Designing a nanobody against a DUF2958 protein

The target is a DUF2958 domain-containing protein from Bacteroides uniformis: MCRLMTTQLAEALEGYPLYSQDGKGKEAVCRAVFALGPVRWFILEGNREDDDVILFGIVVGLMEDEYGYISLNELSDVELDLSAQGIGKLQVRQQ

The starting nanobody, numbered sequentially along its chain, is: QVQLVESGGGLVQAGGSLRLSCAVSGRTISKYAVGWFRQAPGKEREFVATIIVSYGITLYADSVKGRFTISRDTAKNMVFLQMNSLKIEDTALYYCAVKENAGGFGLRRPEEYDYWGQGTQVTVSS

Predicted complex (target, then binder):
Amino acid sequence: MCRLMTTQLAEALEGYPLYSQDGKGKEAVCRAVFALGPVRWFILEGNREDDDVILFGIVVGLMEDEYGYISLNELSDVELDLSAQGIGKLQVRQQ
Amino acid sequence: QVQLVESGGGLVQAGGSLRLSCAVSGRTISKYAVGWFRQAPGKEREFVATIIVSYGITLYADSVKGRFTISRDTAKNMVFLQMNSLKIEDTALYYCAVKENAGGFGLRRPEEYDYWGQGTQVTVSS
């Protein structure tokens, strides 16, 4: 179980499996938000799949805003290294 | 046409260091992920490290974390892999690859990468 798979996230995804908000456009309900530096992952849906959780959402702040599928395990393990700025390594946090 | 050319491989004793380079042409890498994978004889291609180039967000395989560092130079359109404390099990053909969907899942999955280099051999001896 990765560090981002919390009770809070599990409850937020309840009733929102993959594809459950297809066709809603801007009326889709954001269930969770993850952040790392300027990048935001706005999560709409998710399923448990094997050892992972596959999320669907919008990634903002990576040059272009993109819909996409997101691995929770990968999201929990990416880093932003700000050691040169005296801060250290940052990891994704739920907001 | 997108081309990736790896360089910097070679023969090195265990405990030593190498620096691999990946030169990308045909596309500016700034909005993509660029990753390193490796393949030893008789084994499947294995994820090593990747970088989401725009903000320098990185992901490492557990087996290399703390020993390898991925970095980028966007002005040169290049990505690098600094490999320290090399072990015999690091012996492999190392490939760089570009993933156009940098924010999507599959940063560790070779099948999610769109363009591949020919590879550079790293051989670690005792």

All structures and effects on binding described here are computed rather than measured.

When Leu59Pro+Leu107Arg is introduced into the starting nanobody, our initial template, predicted binding declines sharply. Leu59 in CDR2 lies against the target's Glu74, Asp77 and Val78, while the backbone of Leu107 in CDR3 hydrogen-bonds to Glu74. The variant cannot be placed reliably on the target, so there are no new contacts to read. Proline may distort the CDR2 backbone, but the edits are not separated here.

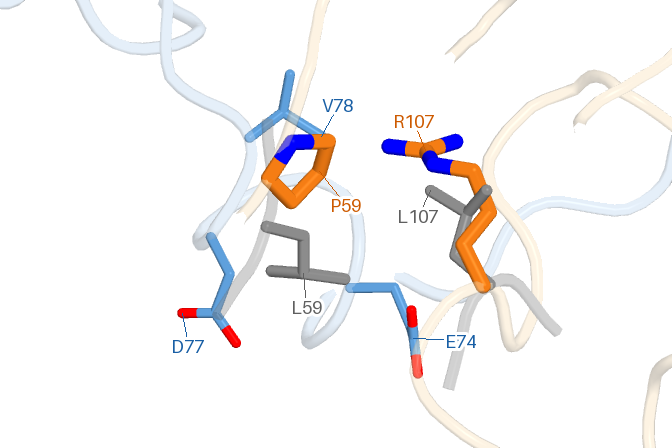
Leu59Pro+Leu107Arg near target Glu74, Asp77 and Val78, with old side chains gray, new ones orange and target residues blue. These views use one predicted model apiece and draw its polar contacts as dashes; the discussion ignores those that don't recur across predictions.

The Lys31Gly+Leu107Val variant is predicted to bind more loosely than the template. Glycine removes a CDR1 salt bridge to target Glu64 and most of the contact with Met63. Val107 keeps the backbone hydrogen bond to target Glu74, but the binder's neighbouring Arg108 loses its own. Either edit could be responsible.

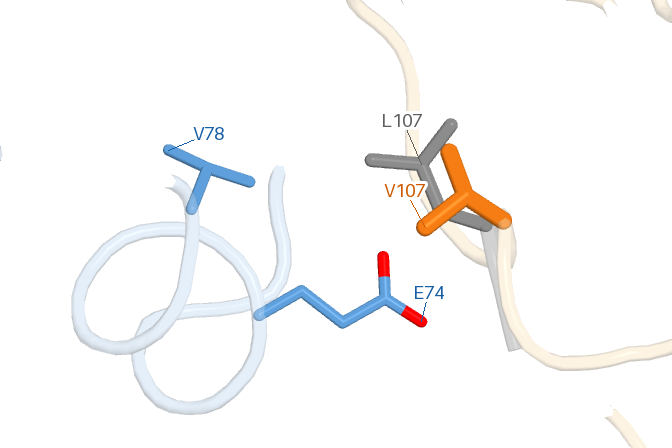
Leu107Val beside target Glu74 and Val78.

For Tyr55Leu, the prediction is that binding improves. In CDR2, tyrosine spreads across target Pro38, Val39, Gly61 and Leu62, whereas leucine rests on just Pro38 and Leu62. Since it does better while touching less, I infer that a compact aliphatic group fits this nonpolar patch more comfortably than a ring. Leu55 joins the template.

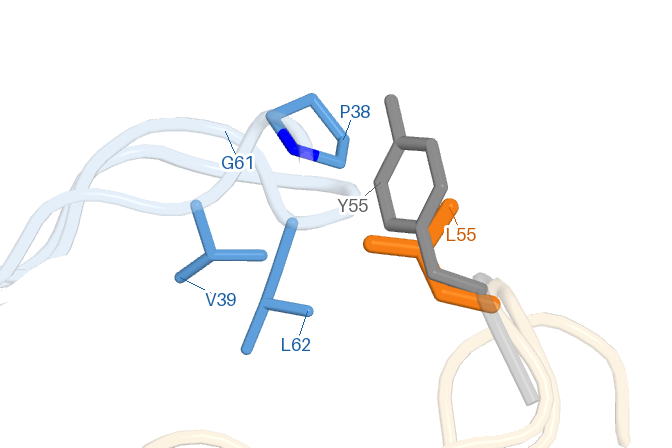
Tyr55Leu among target Pro38, Val39, Gly61 and Leu62.

When Ile52Trp+Leu107Lys goes into this template, modelled binding weakens. Ile52 in CDR2 only grazes target Leu62, and the much larger tryptophan merely brushes Trp41 and Val59. Lys107 retains the backbone bond to target Glu74. Elsewhere, the binder's Leu55 shifts from target Pro38 to Val39 and its Arg108 lets go of Glu74, suggesting that the pair disturbs the fit for little return.

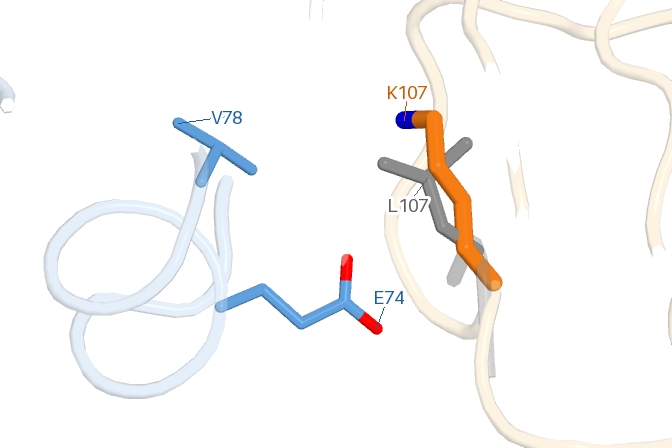
Leu107Lys beside target Glu74 and Val78.

Phe105Arg+Leu107Arg is expected to bind on a par with the template. Phe105 in CDR3 contacts target Trp41, Ile70, Glu74 and Leu75; arginine lies along Ile54, Tyr69, Ile70 and Ser71, preserving the main-chain hydrogen bond to Tyr69. Arg107 adds a salt bridge to target Glu74, but the binder's Leu59 and Arg108 lose contact with that residue. Gains and losses may cancel, and neither edit is kept.

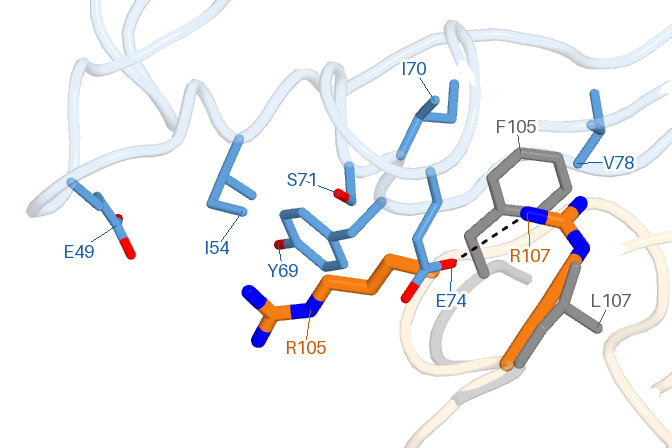
Phe105Arg+Leu107Arg with target Ile54, Tyr69, Ile70, Ser71 and Glu74.

With Leu55Phe, predicted binding worsens. The ring keeps target Pro38 but exchanges Leu62 for Val39. Both aromatics now trail leucine in single edits, which points to shape or bulk, more than tyrosine's hydroxyl, as the difficulty.

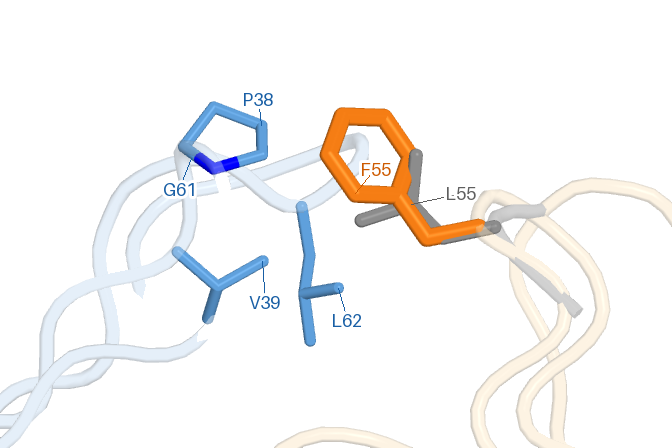
Leu55Phe among target Pro38, Val39, Gly61 and Leu62.

When Asn101Gly+Gly104Thr is introduced into CDR3, computed binding improves. Glycine gives up a faint contact with target Glu66, and threonine only skims Tyr69, as its predecessor does, and now Glu74 too. These contacts hardly explain the gain. Elsewhere, binder Ser54 gains a hydrogen bond to the target's Leu62 backbone, binder Lys65 pairs with target Glu79, and Phe105 trades target Trp41, Glu74 and Leu75 for Ile54. Moving the flexible glycine may let the loop settle differently. Both edits enter the template.

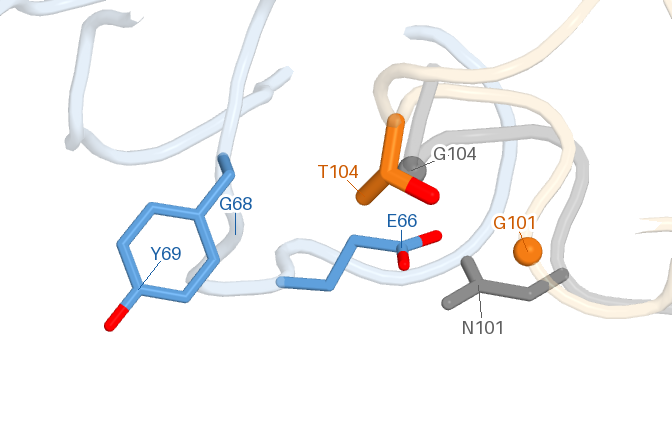
Asn101Gly+Gly104Thr near target Glu66, Gly68 and Tyr69.

Ser30Asn+Leu107Trp comes out level with the template in predicted affinity. Asn30 in CDR1 sits more firmly against target Met63, and Trp107 keeps its hold on Glu74 while reaching Leu75 and Val78. The binder also gains polar links to target Glu64 and Glu66, but loses its Ser54 hydrogen bond. The extra contact brings no clear benefit, so the template stands.

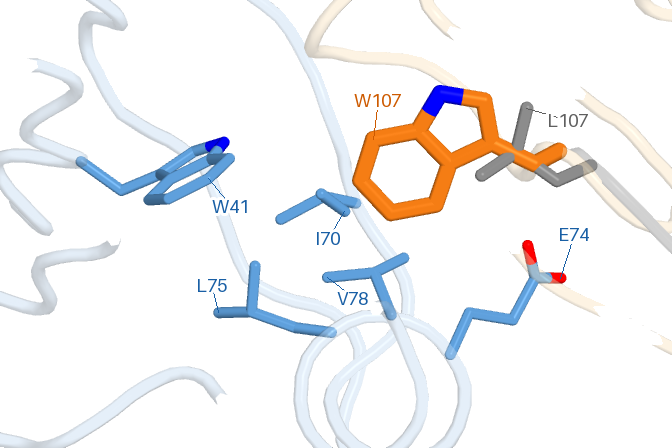
Leu107Trp with target Trp41, Ile70, Glu74, Leu75 and Val78.

When the template receives Ile57Leu+Arg109Asp, predicted binding declines. Ile57 in CDR2 nestles among target Leu36, Val78 and Leu80, and leucine, branching differently, misses Val78. Arg109 in CDR3 has no consistent partner, but aspartate puts a negative charge near target Glu74, against which binder Leu107 no longer rests. Poorer packing and repulsion are both plausible causes.

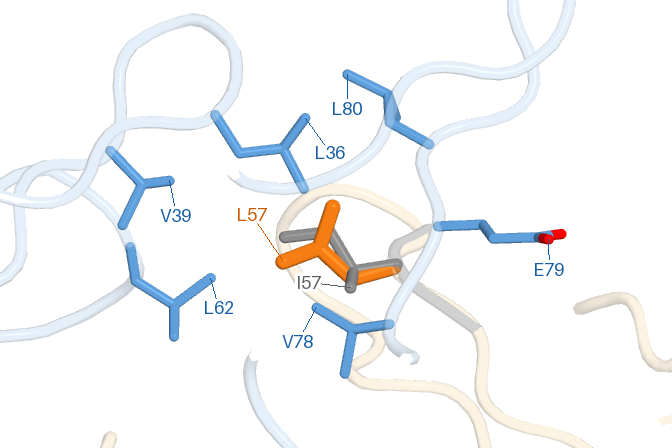
Ile57Leu amid target Leu36, Val78, Leu80 and their neighbours.

Lys31Ile is expected to bind about as well as the template and is not kept. In this template the lysine only grazes target Met63, with no salt bridge to lose, and isoleucine does the same. The binder's adjacent Tyr32 gains contact with target Leu62 and Met63, to no evident advantage.

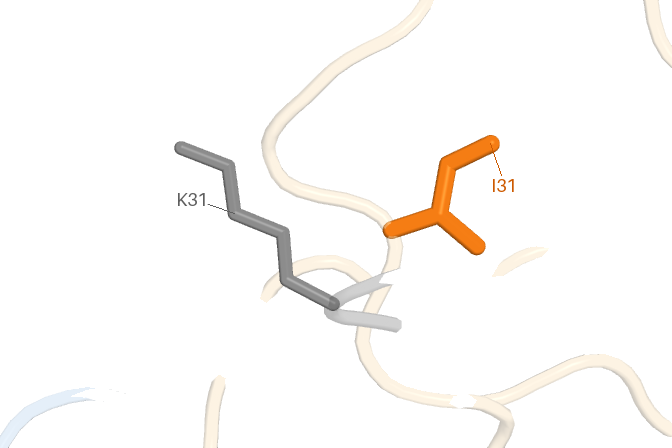
Lys31Ile, with the old binder laid onto the new pose and no target residue near enough to draw.

For Thr58Ala, modelled binding holds. This CDR2 residue hydrogen-bonds to target Glu79 main chain to main chain, which alanine does too, so the side chain seems to matter little. Binder Tyr60 comes against Glu79 as the Lys65 salt bridge disappears. The template keeps threonine.

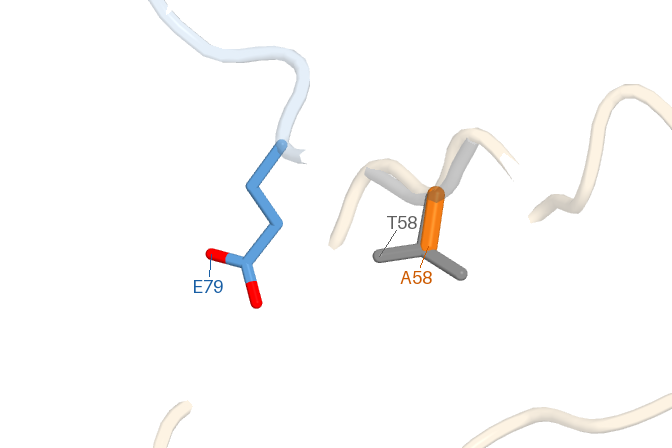
Thr58Ala beside target Glu79.

When Leu55Tyr+Ile57Leu is introduced, predicted binding falls. The restored tyrosine meets target Val39 in place of Pro38 and Leu62, and Leu57 again misses Val78, this time touching Trp41. The binder's Ile52 and Ser54 also lose their links to target Leu62. This agrees with the earlier preference for Leu55, although the cost of Leu57 is not isolated.

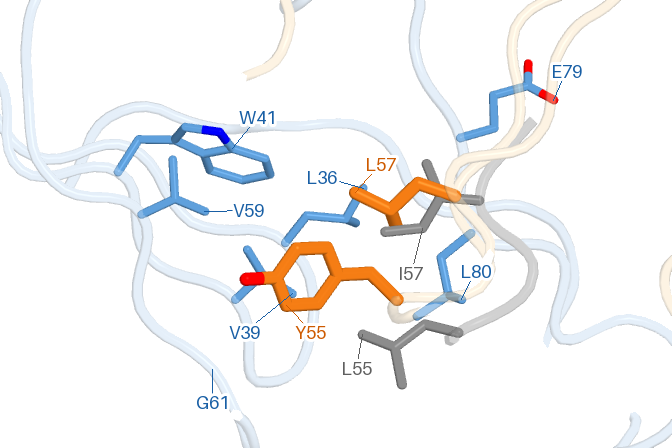
Leu55Tyr+Ile57Leu with target Leu36, Val39, Trp41, Leu80 and their neighbours.

Ser54Lys+Ala102Ile is predicted to match the template. Lysine in CDR2 stays against target Met63 but forfeits serine's hydrogen bond to the Leu62 backbone. In CDR3, isoleucine turns a glancing contact into packing against both residues, and binder Thr104 gains a hydrogen bond to the target's Tyr69 backbone. It looks like an even trade, and neither edit is retained.

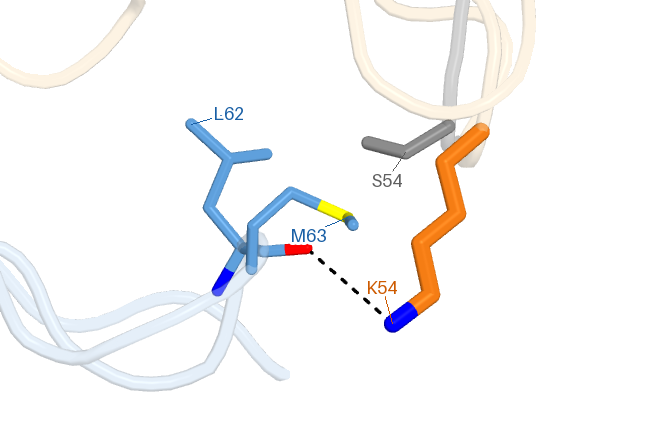
Ser54Lys beside target Leu62 and Met63.

With Thr58Ala+Gly106Tyr, computed binding holds steady. Ala58 behaves as before. In CDR3, Tyr106 exchanges glycine's backbone bond to target Glu74 for contact with Ile54, Tyr69, Ile70 and Ser71. The backbones of binder Ala102 and Gly103 now bond to target Glu66, but Phe105 loses target Ile54 and Tyr69, so the new ring may partly just take over its neighbour's surface. The template is unchanged.

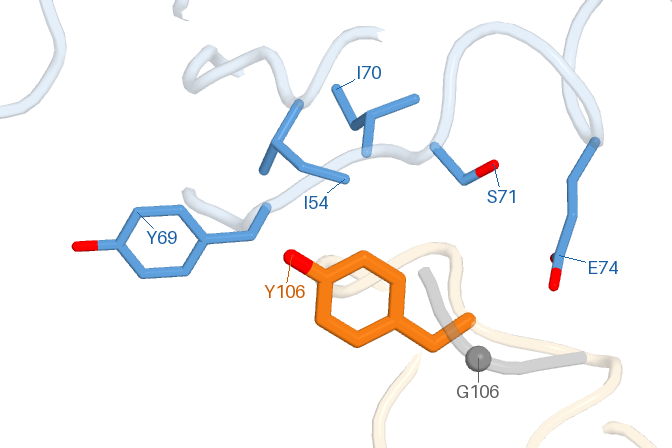
Gly106Tyr with target Ile54, Tyr69, Ile70, Ser71 and Glu74.

For Ser30Ala, predicted binding stays about the same. Serine and alanine alike only skim target Met63, so this CDR1 position appears peripheral. Binder Lys31 regains its salt bridge to target Glu64, while the binder's Ser54 loses its hydrogen bond and its Leu107 no longer rests against target Glu74. The template keeps serine.

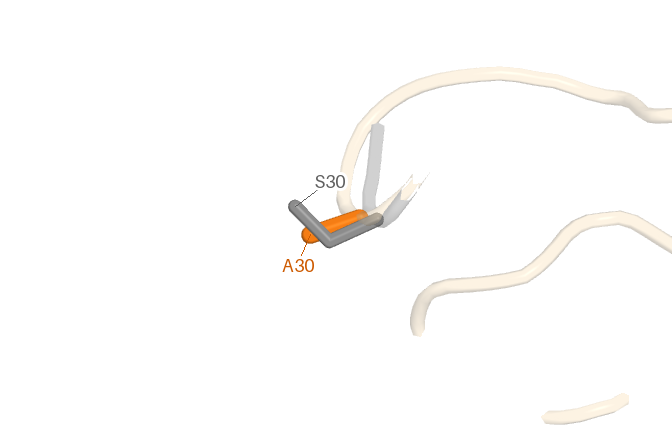
Ser30Ala, with no target residue near enough to draw.

When Ser54Tyr+Gly106Leu is introduced, predicted binding improves, and both edits are kept. Each trades a hydrogen bond for packing: Tyr54 covers target Leu62 and Met63, while Leu106 leaves Glu74 for Tyr69 and Ser71. Binder Lys31 regains its salt bridge to target Glu64, and the binder's Ala102 and Gly103 backbones bond to target Glu66, although Phe105 again cedes some contacts. Burying the target's greasy loop residues under a ring may help, as may a side chain smaller than tyrosine at 106, but neither edit is tested alone.

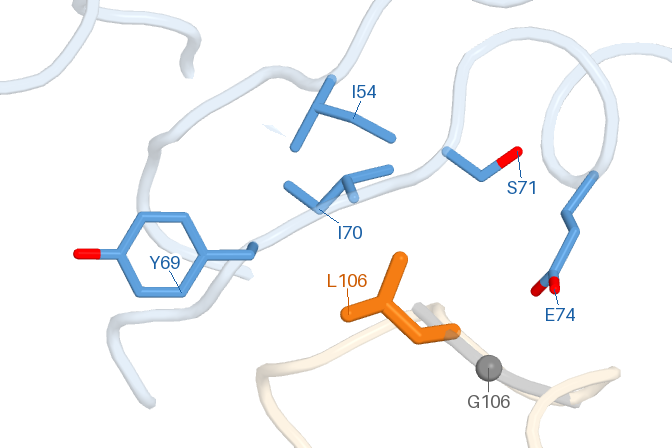
Gly106Leu with target Ile54, Tyr69, Ile70, Ser71 and Glu74.

This variant is the best overall. It carries Ser54Tyr+Tyr55Leu+Asn101Gly+Gly104Thr+Gly106Leu, has a confidently modelled interface, and is predicted to bind far better than the starting nanobody. Its sequence is: QVQLVESGGGLVQAGGSLRLSCAVSGRTISKYAVGWFRQAPGKEREFVATIIVYLGITLYADSVKGRFTISRDTAKNMVFLQMNSLKIEDTALYYCAVKEGAGTFLLRRPEEYDYWGQGTQVTVSS

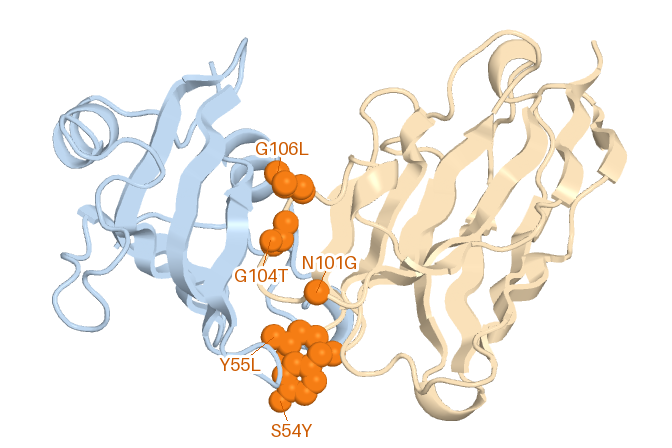
The final complex, with the target pale blue, the binder pale orange and the side chains that differ from the start as orange spheres.

The predictions favor a CDR2 that covers the target's nonpolar surface with well-fitted side chains. The clearest case is leucine at binder position 55, against target Pro38 and Leu62. Around it, Tyr54 lies over target Leu62 and Met63, Ile57 sits among target Leu36, Val78 and Leu80, and Leu59 rests by the helix bearing Glu74. Position 58 holds target Glu79 through its backbone and accepts threonine or alanine.

In CDR3, the favored design runs main-chain hydrogen bonds from binder residues 102 and 103 to target Glu66, from 105 to Tyr69 and Ser71, and from 107 and 108 to Glu74. The binder's Phe105 and Leu106 supply packing, and its Arg108 pairs with target Asp77. Gly101 with Thr104, like Tyr54 with Leu106, is supported only as a pair.

The predictions argue against tyrosine or phenylalanine at binder position 55. Less certainly, because each comes with a second edit, they also disfavor proline at 59, tryptophan at 52, leucine at 57, glycine at 31, valine or lysine at 107, and an acidic residue at 109 near target Glu74. Added contact alone is no guarantee of better predicted binding.